# Side-chain replacements in a nanobody against Cgi121

The target is the EKC/KEOPS complex subunit Cgi121 of *Schizosaccharomyces pombe*.

Target sequence: MILPLFPETQVHVFVYENVSNCAAIHEQLISQNPIYDYAFLDAATILYKKQVYSAIIRALEDRRDEQMKTKTIHSEVILSLSPKTEISSAFRQFSMTKKSKNIVVVKIDSKLTEEEEFERLDKLVEGNRVEFSDEELQKLIDFKVLKKNYKLDPSTLENPLASILSSIALRGYS

Starting nanobody, numbered sequentially along the chain: DVQLVESGGGLVQAGGSLRLSCAASGFTFSSYAMYWGRQAPGKGREWVSGISWRGGSTAYASSVKGRFTISRDNAKNTLYLQMNNLKPEDTALYYCAAGLYPYSTDEADYDYWGQGTQVTVSS

This is the structural model for those sequences.
């Protein structure tokens, strides 16, 4: 996928359910294995496609402006999901953990087609790929976690999208 | 409530310039991507330009690239469109729009629209 505001950057997003090897993936991420150079997100924290793409766009803007706070664009995506500036909090709240069951996987600066990138990723993830869609994400979300991460109250729970996207856009600027 | 109010339209000769403004109120301007669209008489809406939350990223329709410049001033809650080297085919109602989702050229992703300001370019 090519983002209109970043025409030179190819992005792929994949969703897996019922992942059995998150602990093994997590170990590889800690070891900084370059084969695992993706953003691995816990799907329990992701409700919307727009939530993920807004975090990607925020990370890409910060990279272009030399304002990144983390070492890689993929780690910057994880930070960009958070309404807070603390790096460790963002990773704790949004990253895949050893106990995660469903994941969202982001590849930025891909030189591969979506199908080629999927074939590579599918060798790493033991789980079932589902469509990256709001319909599938709604099946995997934990609303208790979403509410806590974005401090949603009853007035915002009817349409949490605006609150979530505002948090991503305004982090560090409000 | 939310308002987007365009101004700066008018009658101008071909080759001339205009600067449009879009004043925003009722929402957090800096959390929205902003867009200009236009609608010529008897035609559908055409996407013209978009700008990211802080103005770092811009995009243009091929028909206006190099002649039009989108900008924003988040301190003044104002969006601008500088239009240079205007042509008769630029004649349209120009409107601004706001969306929380900064990568879309699809009007379905926009949340708010202005009423528009008329630009008429005479030959």

All structures and binding changes described here are computed predictions, not measurements.

## 1. Tyr101Phe and Ser104Pro

Together, the CDR3 replacements Tyr101Phe and Ser104Pro are predicted to destabilize the complex. In the starting binder, Tyr101 rests against target Lys50 and Tyr53, while Ser104 has no lasting contact. The variant cannot be placed reliably, so contacts do not explain the loss.

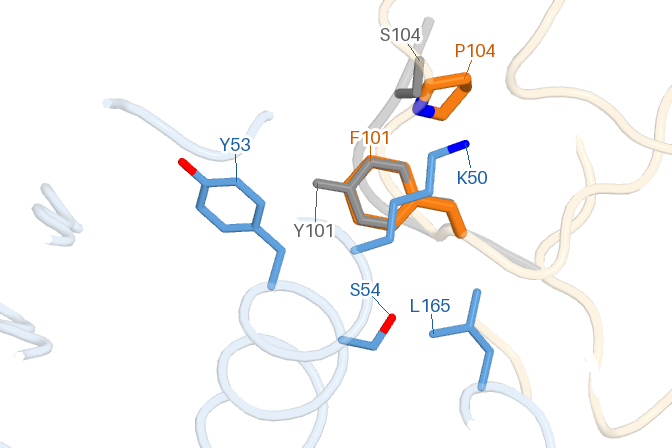
Tyr101Phe and Ser104Pro with target Lys50, Tyr53 and Leu165; close-ups show old side chains gray, new ones orange and target residues blue. In every panel, a dashed line is a polar contact in that particular model; the text counts only contacts that most of the models share.

## 2. Ser31Leu and Trp53Phe

Pairing Ser31Leu in CDR1 with Trp53Phe in CDR2 is predicted to destabilize the complex. Binder Ser31 originally meets target Ser166 and Leu170, and the tryptophan spans target Ser54, Arg58 and Ala169. Crowding at 31 or a smaller ring at 53 could be responsible, but the new pose is uncertain. The starting design remains the running best.

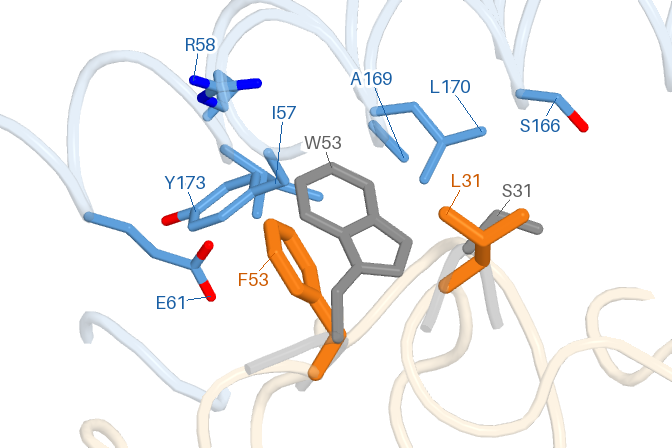
Ser31Leu and Trp53Phe with target Arg58, Ser166, Ala169 and Leu170.

## 3. Ser57Ala and Tyr101Phe

Ser57Ala in CDR2, combined with Tyr101Phe, is predicted to stabilize the complex slightly. Alanine gives up the hydrogen bond to target Arg64 but touches target Phe6 as well as Leu5. The phenylalanine keeps target Lys50 and loses Tyr53. Binder Arg54 gains hydrogen bonds to target Glu61 and Tyr173, which may offset these losses. Both replacements are carried forward.

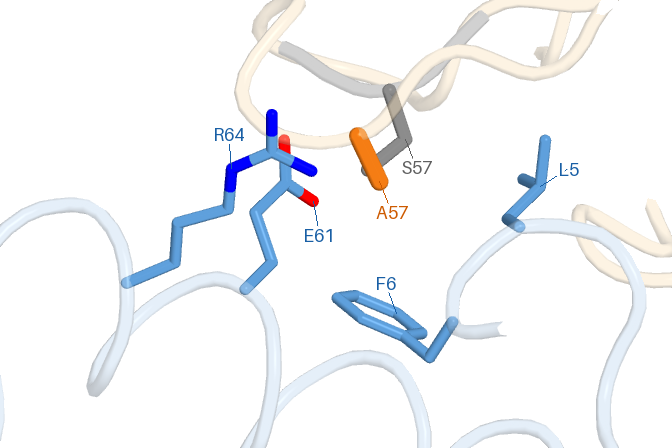
Ser57Ala with target Leu5, Phe6, Glu61 and Arg64.

## 4. Thr28Arg and Ala57Ser

Slight destabilization is predicted for Thr28Arg in CDR1 with the reversion Ala57Ser. Arginine lies against target Leu170, which threonine only grazes, and serine hydrogen-bonds to target Glu61 and Arg64. However, binder Trp53 loses target Ile57, and binder Arg54 loses its packing and backbone hydrogen bond with target Glu61, perhaps outweighing the gains. Neither replacement is kept.

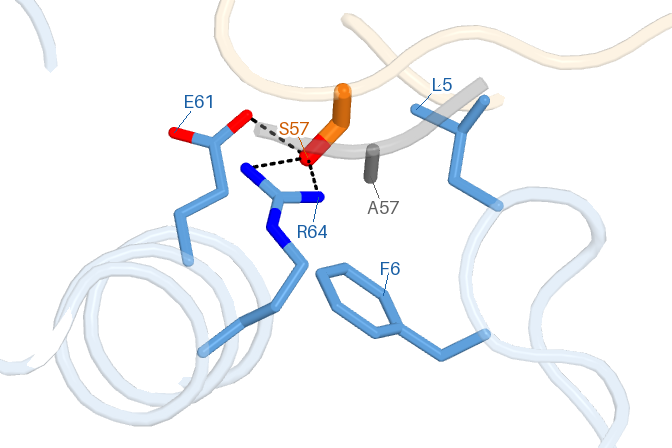
Ala57Ser with target Leu5, Phe6, Glu61 and Arg64.

## 5. Ala33Pro and Ala57Ser

Ala33Pro in CDR1, together with Ala57Ser, is predicted to destabilize the complex greatly. Binder Ala33 has no persistent partner, Ala57 touches target Leu5 and Phe6, and no dependable pose emerges after the change. Proline restricts the backbone and removes an amide hydrogen, so it may distort the base of the loop, although its effect is not isolated.

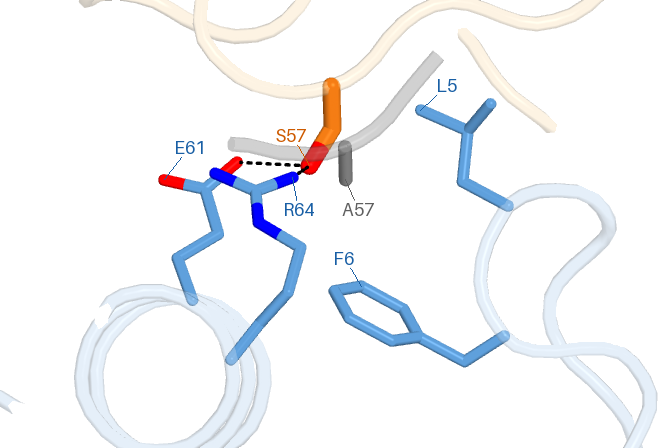
Ala57Ser alongside target Leu5, Phe6, Glu61 and Arg64.

## 6. Arg54Tyr and Ala57Ser

For the CDR2 pair Arg54Tyr and Ala57Ser, the prediction is strong destabilization. In the running best, binder Arg54 forms salt bridges with target Asp62 and Asp65 and hydrogen-bonds to target Glu61 and Tyr173. Neutral tyrosine cannot supply that charge pairing. This is a plausible cause, though the variant has no trustworthy pose to confirm it.

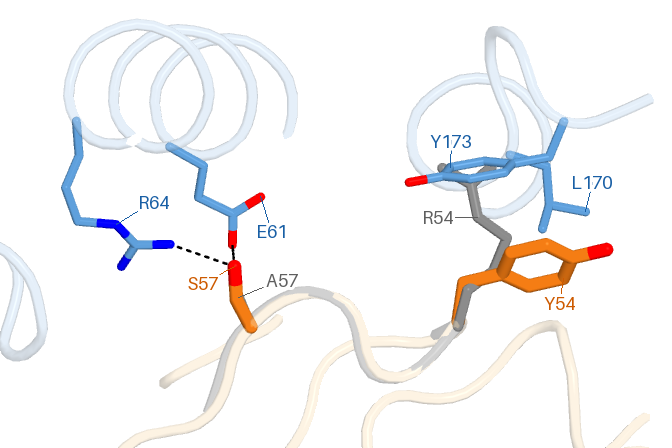
Arg54Tyr and Ala57Ser, with the old binder overlaid on the new pose, beside target Glu61, Arg64, Leu170 and Tyr173.

## 7. Ser30Asp and Ala57Ser

Combining Ser30Asp in CDR1 with Ala57Ser is predicted to stabilize the complex. Binder Ser57 trades contact with target Phe6 for hydrogen bonds to Glu61 and Arg64, while binder Ser31 and Tyr103 gain packing against target Ser166 and Leu5, respectively. Position 30 only brushes target Leu170 either way. The same serine bonds appear in variant 4, so they alone do not explain the gain. This variant becomes the running best.

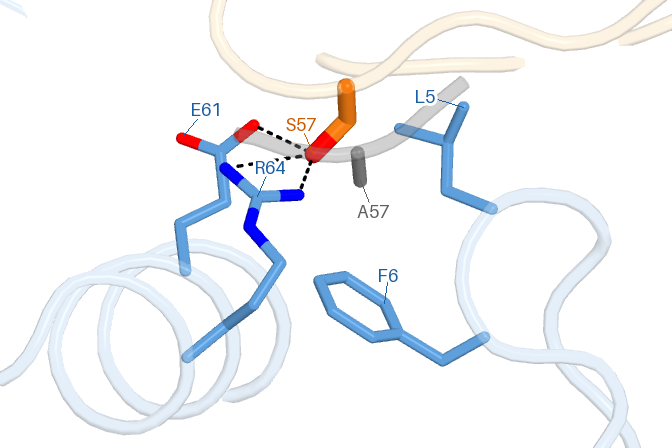
Ala57Ser among target Leu5, Phe6, Glu61 and Arg64.

## 8. Ser31Ala and Gly56Arg

Ser31Ala in CDR1 and Gly56Arg in CDR2 are jointly predicted to stabilize the complex. Alanine preserves the packing against target Ser166 and Leu170. Glycine offers only a backbone hydrogen bond to target Arg64; arginine retains it and adds salt bridges to target Glu61, Asp62 and Asp65, plus hydrogen bonds to Gln67 and Tyr173. Reaching this acidic patch probably outweighs repulsion from target Arg64. Both replacements are kept.

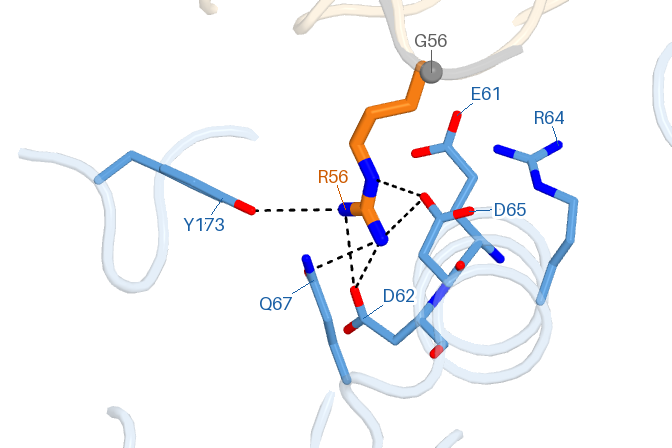
Gly56Arg with target Glu61, Asp62, Arg64, Asp65, Gln67 and Tyr173.

## 9. Asp30Ser, Ala31Val and Arg56Gly

The variant carrying Asp30Ser, Ala31Val and Arg56Gly is predicted to destabilize the complex. The binder's CDR1 contacts hardly change, with valine meeting target Ser166 and Leu170 as alanine does. Position 56, in contrast, keeps only its backbone bond to target Arg64, making the lost salt bridges the likeliest cause.

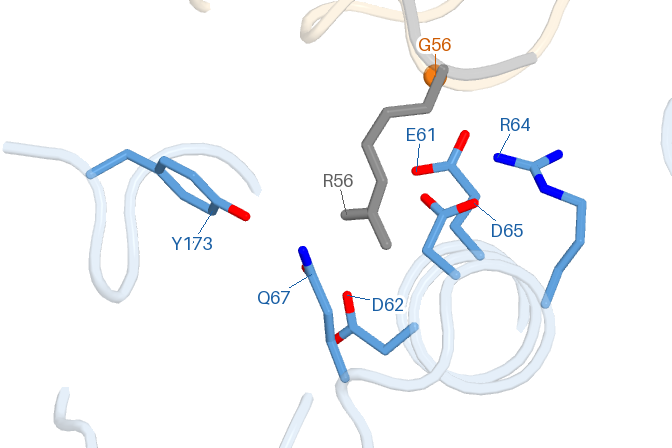
Arg56Gly with target Glu61, Asp62, Arg64 and Asp65.

## 10. Asp30Thr, Ala31Ser and Arg56Gly

A large destabilization is predicted for Asp30Thr, Ala31Ser and Arg56Gly. Position 56 again loses the acidic patch, and threonine only skims target Ala169 and Leu170. Binder Ser31 hydrogen-bonds to target Ser166 but leaves Leu170, and binder Arg54 gains a salt bridge to target Glu61. These contacts do not clearly explain why the penalty exceeds that of variant 9.

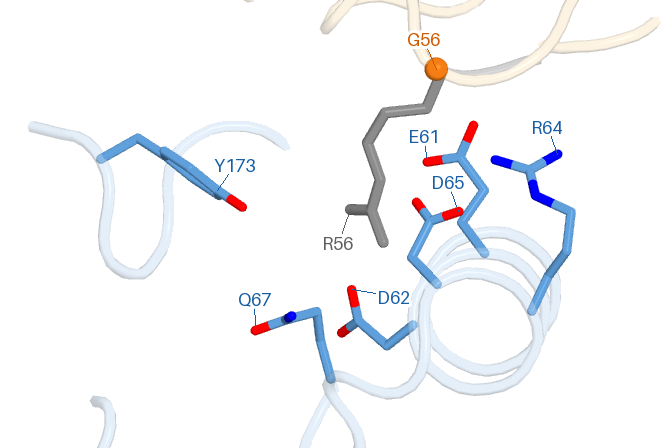
Arg56Gly beside target Glu61, Asp62, Asp65, Gln67 and Tyr173.

## 11. Asp30Lys, Ser52Thr, Ala59Leu and Tyr103Phe

Asp30Lys in CDR1, Ser52Thr and Ala59Leu in CDR2, and Tyr103Phe in CDR3 are predicted to stabilize the complex greatly. The long lysine side chain settles against target Leu170. Threonine keeps serine's hydrogen bond to target Glu61 and adds packing there, plausibly through its methyl group. Meanwhile, binder position 59 loosens its contact with target Pro4 and Leu5, and Phe103 keeps target Leu5 but loses Ile57. No single replacement can be credited, and all four are carried forward.

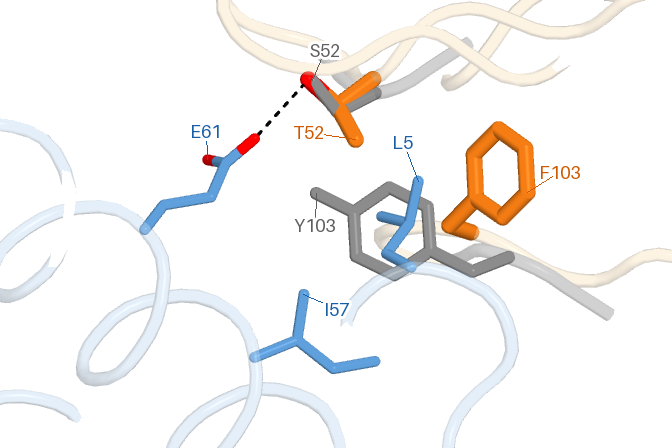
Tyr103Phe and Ser52Thr with target Leu5, Ile57 and Glu61.

## 12. Arg56Asp and Phe101Glu

Introducing Arg56Asp and Phe101Glu is predicted to destabilize the complex severely. No reliable pose results, but the old contacts suggest reasons. Aspartate would face like charges at target Asp62 and Asp65, the arginine's partners. Glutamate might pair with target Lys50, but it removes a ring that also covers target Tyr53, Ser54 and Ile57.

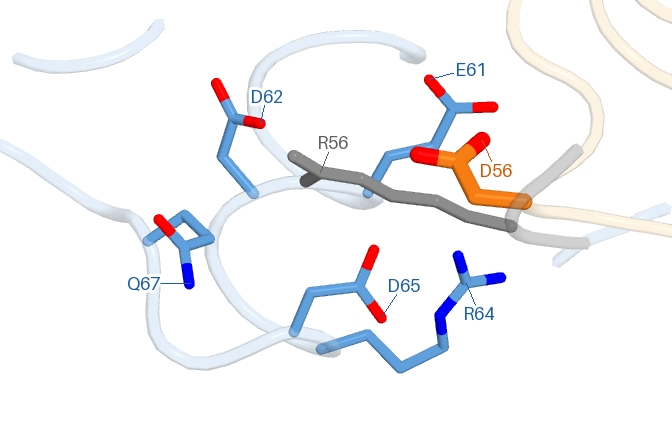
Arg56Asp with target Glu61, Asp62, Arg64, Asp65 and Gln67.

## 13. Lys30Ser, Gly50Ala and Ala108Ser

Predicted stability is essentially unchanged by Lys30Ser with Gly50Ala in CDR2 and Ala108Ser in CDR3. Binder positions 50 and 108 make no consistent contact before or after, and Ser30 scarcely reaches target Leu170. Binder Arg54 exchanges salt bridges to target Glu61 and Asp62 for contacts with Ala169 and Tyr173, so gains and losses may cancel. The running best stands.

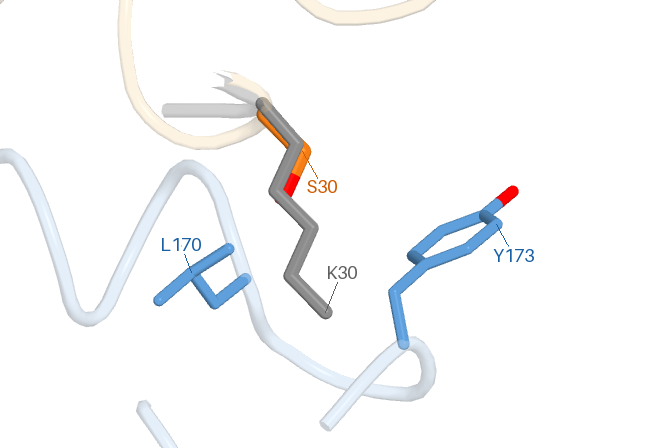
Lys30Ser with target Leu170 and Tyr173.

## 14. Leu100Ile and Ala108Ser

In CDR3, Leu100Ile and Ala108Ser are predicted to stabilize the complex slightly. Isoleucine keeps target Leu165 and shifts from Ala162 to Ser166, which binder Ala31 now also touches. Because position 108 still lacks a steady partner, a better fit of isoleucine against this target helix is a reasonable, unproven explanation. Both replacements enter the running best.

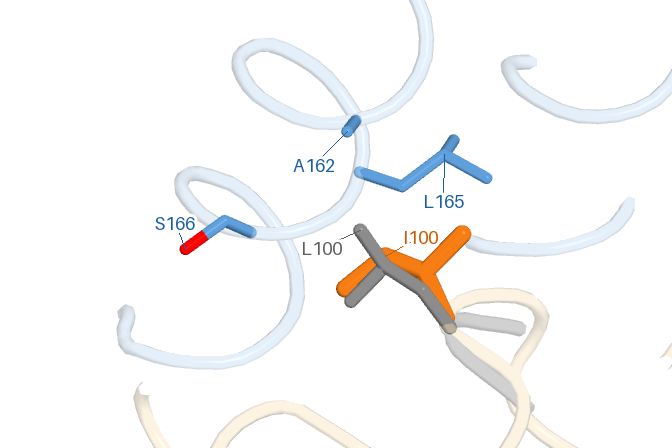
Leu100Ile with target Ala162, Leu165 and Ser166.

## 15. Lys30Ser, Gly55Ser and Ile100Leu

Lys30Ser and Ile100Leu, with Gly55Ser in CDR2, are predicted to destabilize the complex. Binder position 30 loses its packing against target Leu170 and Tyr173, and positions 100 and 31 both lose target Ser166. Position 55 has no stable contact in either form, though replacing glycine could strain the turn. The cost may be shared among these changes.

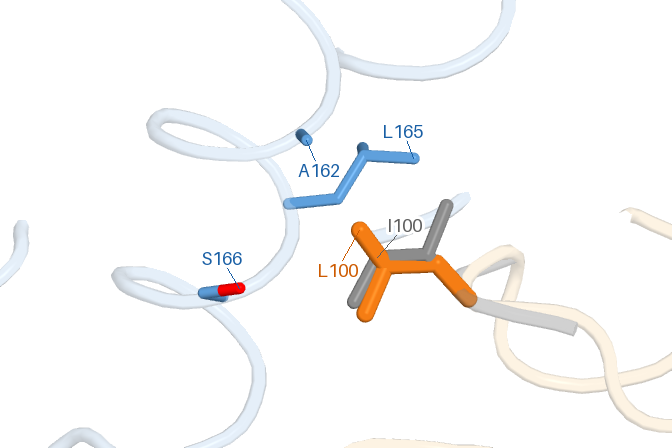
Ile100Leu with target Ala162, Leu165 and Ser166.

## 16. Phe101Trp

On its own, Phe101Trp is predicted to destabilize the complex. Phenylalanine nestles among target Lys50, Tyr53, Ile57 and Leu165, whereas tryptophan retains only Lys50 and Tyr53. Neighboring binder Ile100 also loses target Ser166. The larger ring appears to fit less well between these helical surfaces, and phenylalanine stays.

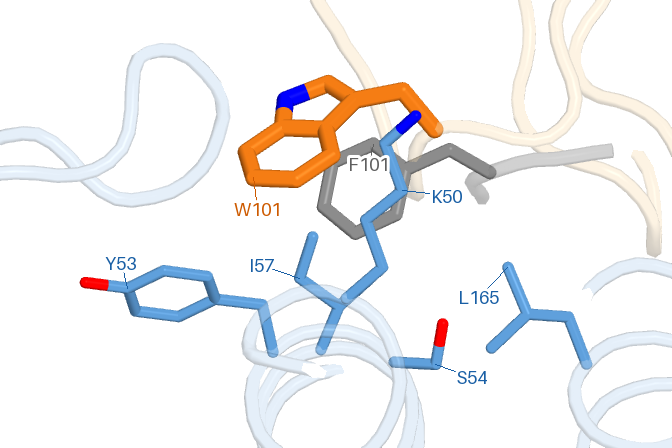
Phe101Trp with target Lys50, Tyr53, Ile57 and Leu165.

## 17. Lys30Ser, Ser57Thr and Glu107Phe

Lys30Ser, Ser57Thr and the CDR3 replacement Glu107Phe are predicted to destabilize the complex slightly. Threonine preserves the hydrogen bonds to target Glu61 and Arg64, and neither residue at binder position 107 engages the target steadily. The small cost may reflect lost packing of position 30 against target Leu170 and Tyr173, or binder Arg54's lost salt bridges to target Glu61 and Asp62.

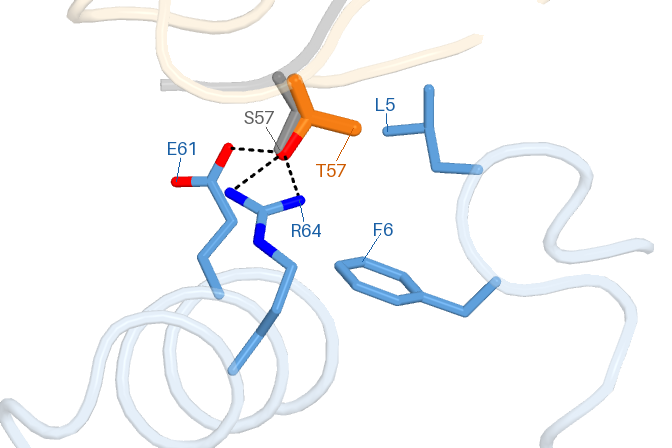
Ser57Thr with target Leu5, Phe6, Glu61 and Arg64.

## Final design and target preferences

Variant 14 is the best overall, with a confidently modelled interface and a complex predicted to be far more stable than the starting one. It carries Ser30Lys, Ser31Ala, Ser52Thr, Gly56Arg, Ala59Leu, Leu100Ile, Tyr101Phe, Tyr103Phe and Ala108Ser.

Final sequence: DVQLVESGGGLVQAGGSLRLSCAASGFTFKAYAMYWGRQAPGKGREWVSGITWRGRSTLYASSVKGRFTISRDNAKNTLYLQMNNLKPEDTALYYCAAGIFPFSTDESDYDYWGQGTQVTVSS

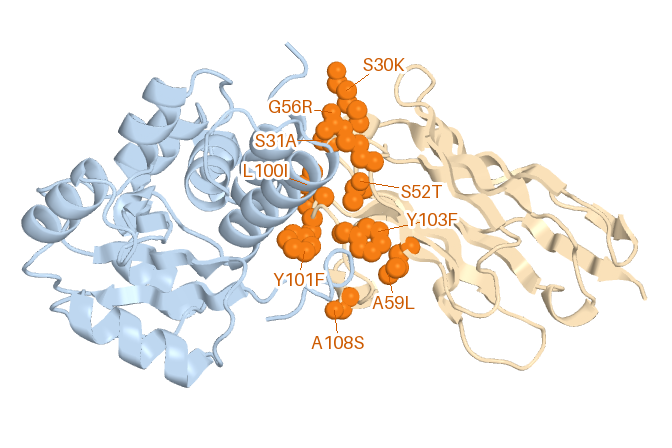
The final complex, with the target pale blue, the binder pale orange and side chains that differ from the start as orange spheres.

The predictions favor arginines at binder positions 54 and 56, facing the acidic helix around target Glu61 and Asp62. Small hydroxyl-bearing residues at 52 and 57 support them by hydrogen-bonding to target Glu61. Binder Asp109 pairs with target Lys50, although it is never varied.

Elsewhere, the favored side chains provide close packing. Binder Lys30 and a small residue at 31 meet target Leu170, and binder Trp53 covers target Arg58 and Ala169. The hydrophobic CDR3 stretch of Ile100, Phe101, Pro102 and Phe103 extends from target Leu165 across Ile57 to Pro4 and Leu5.

The predictions disfavor tryptophan at binder position 101, the only replacement tested alone. With less certainty, because each comes with other changes, they also argue against removing either CDR2 arginine, acidic residues at 56 or 101, proline at 33 or 104, and leucine at 31 paired with phenylalanine at 53.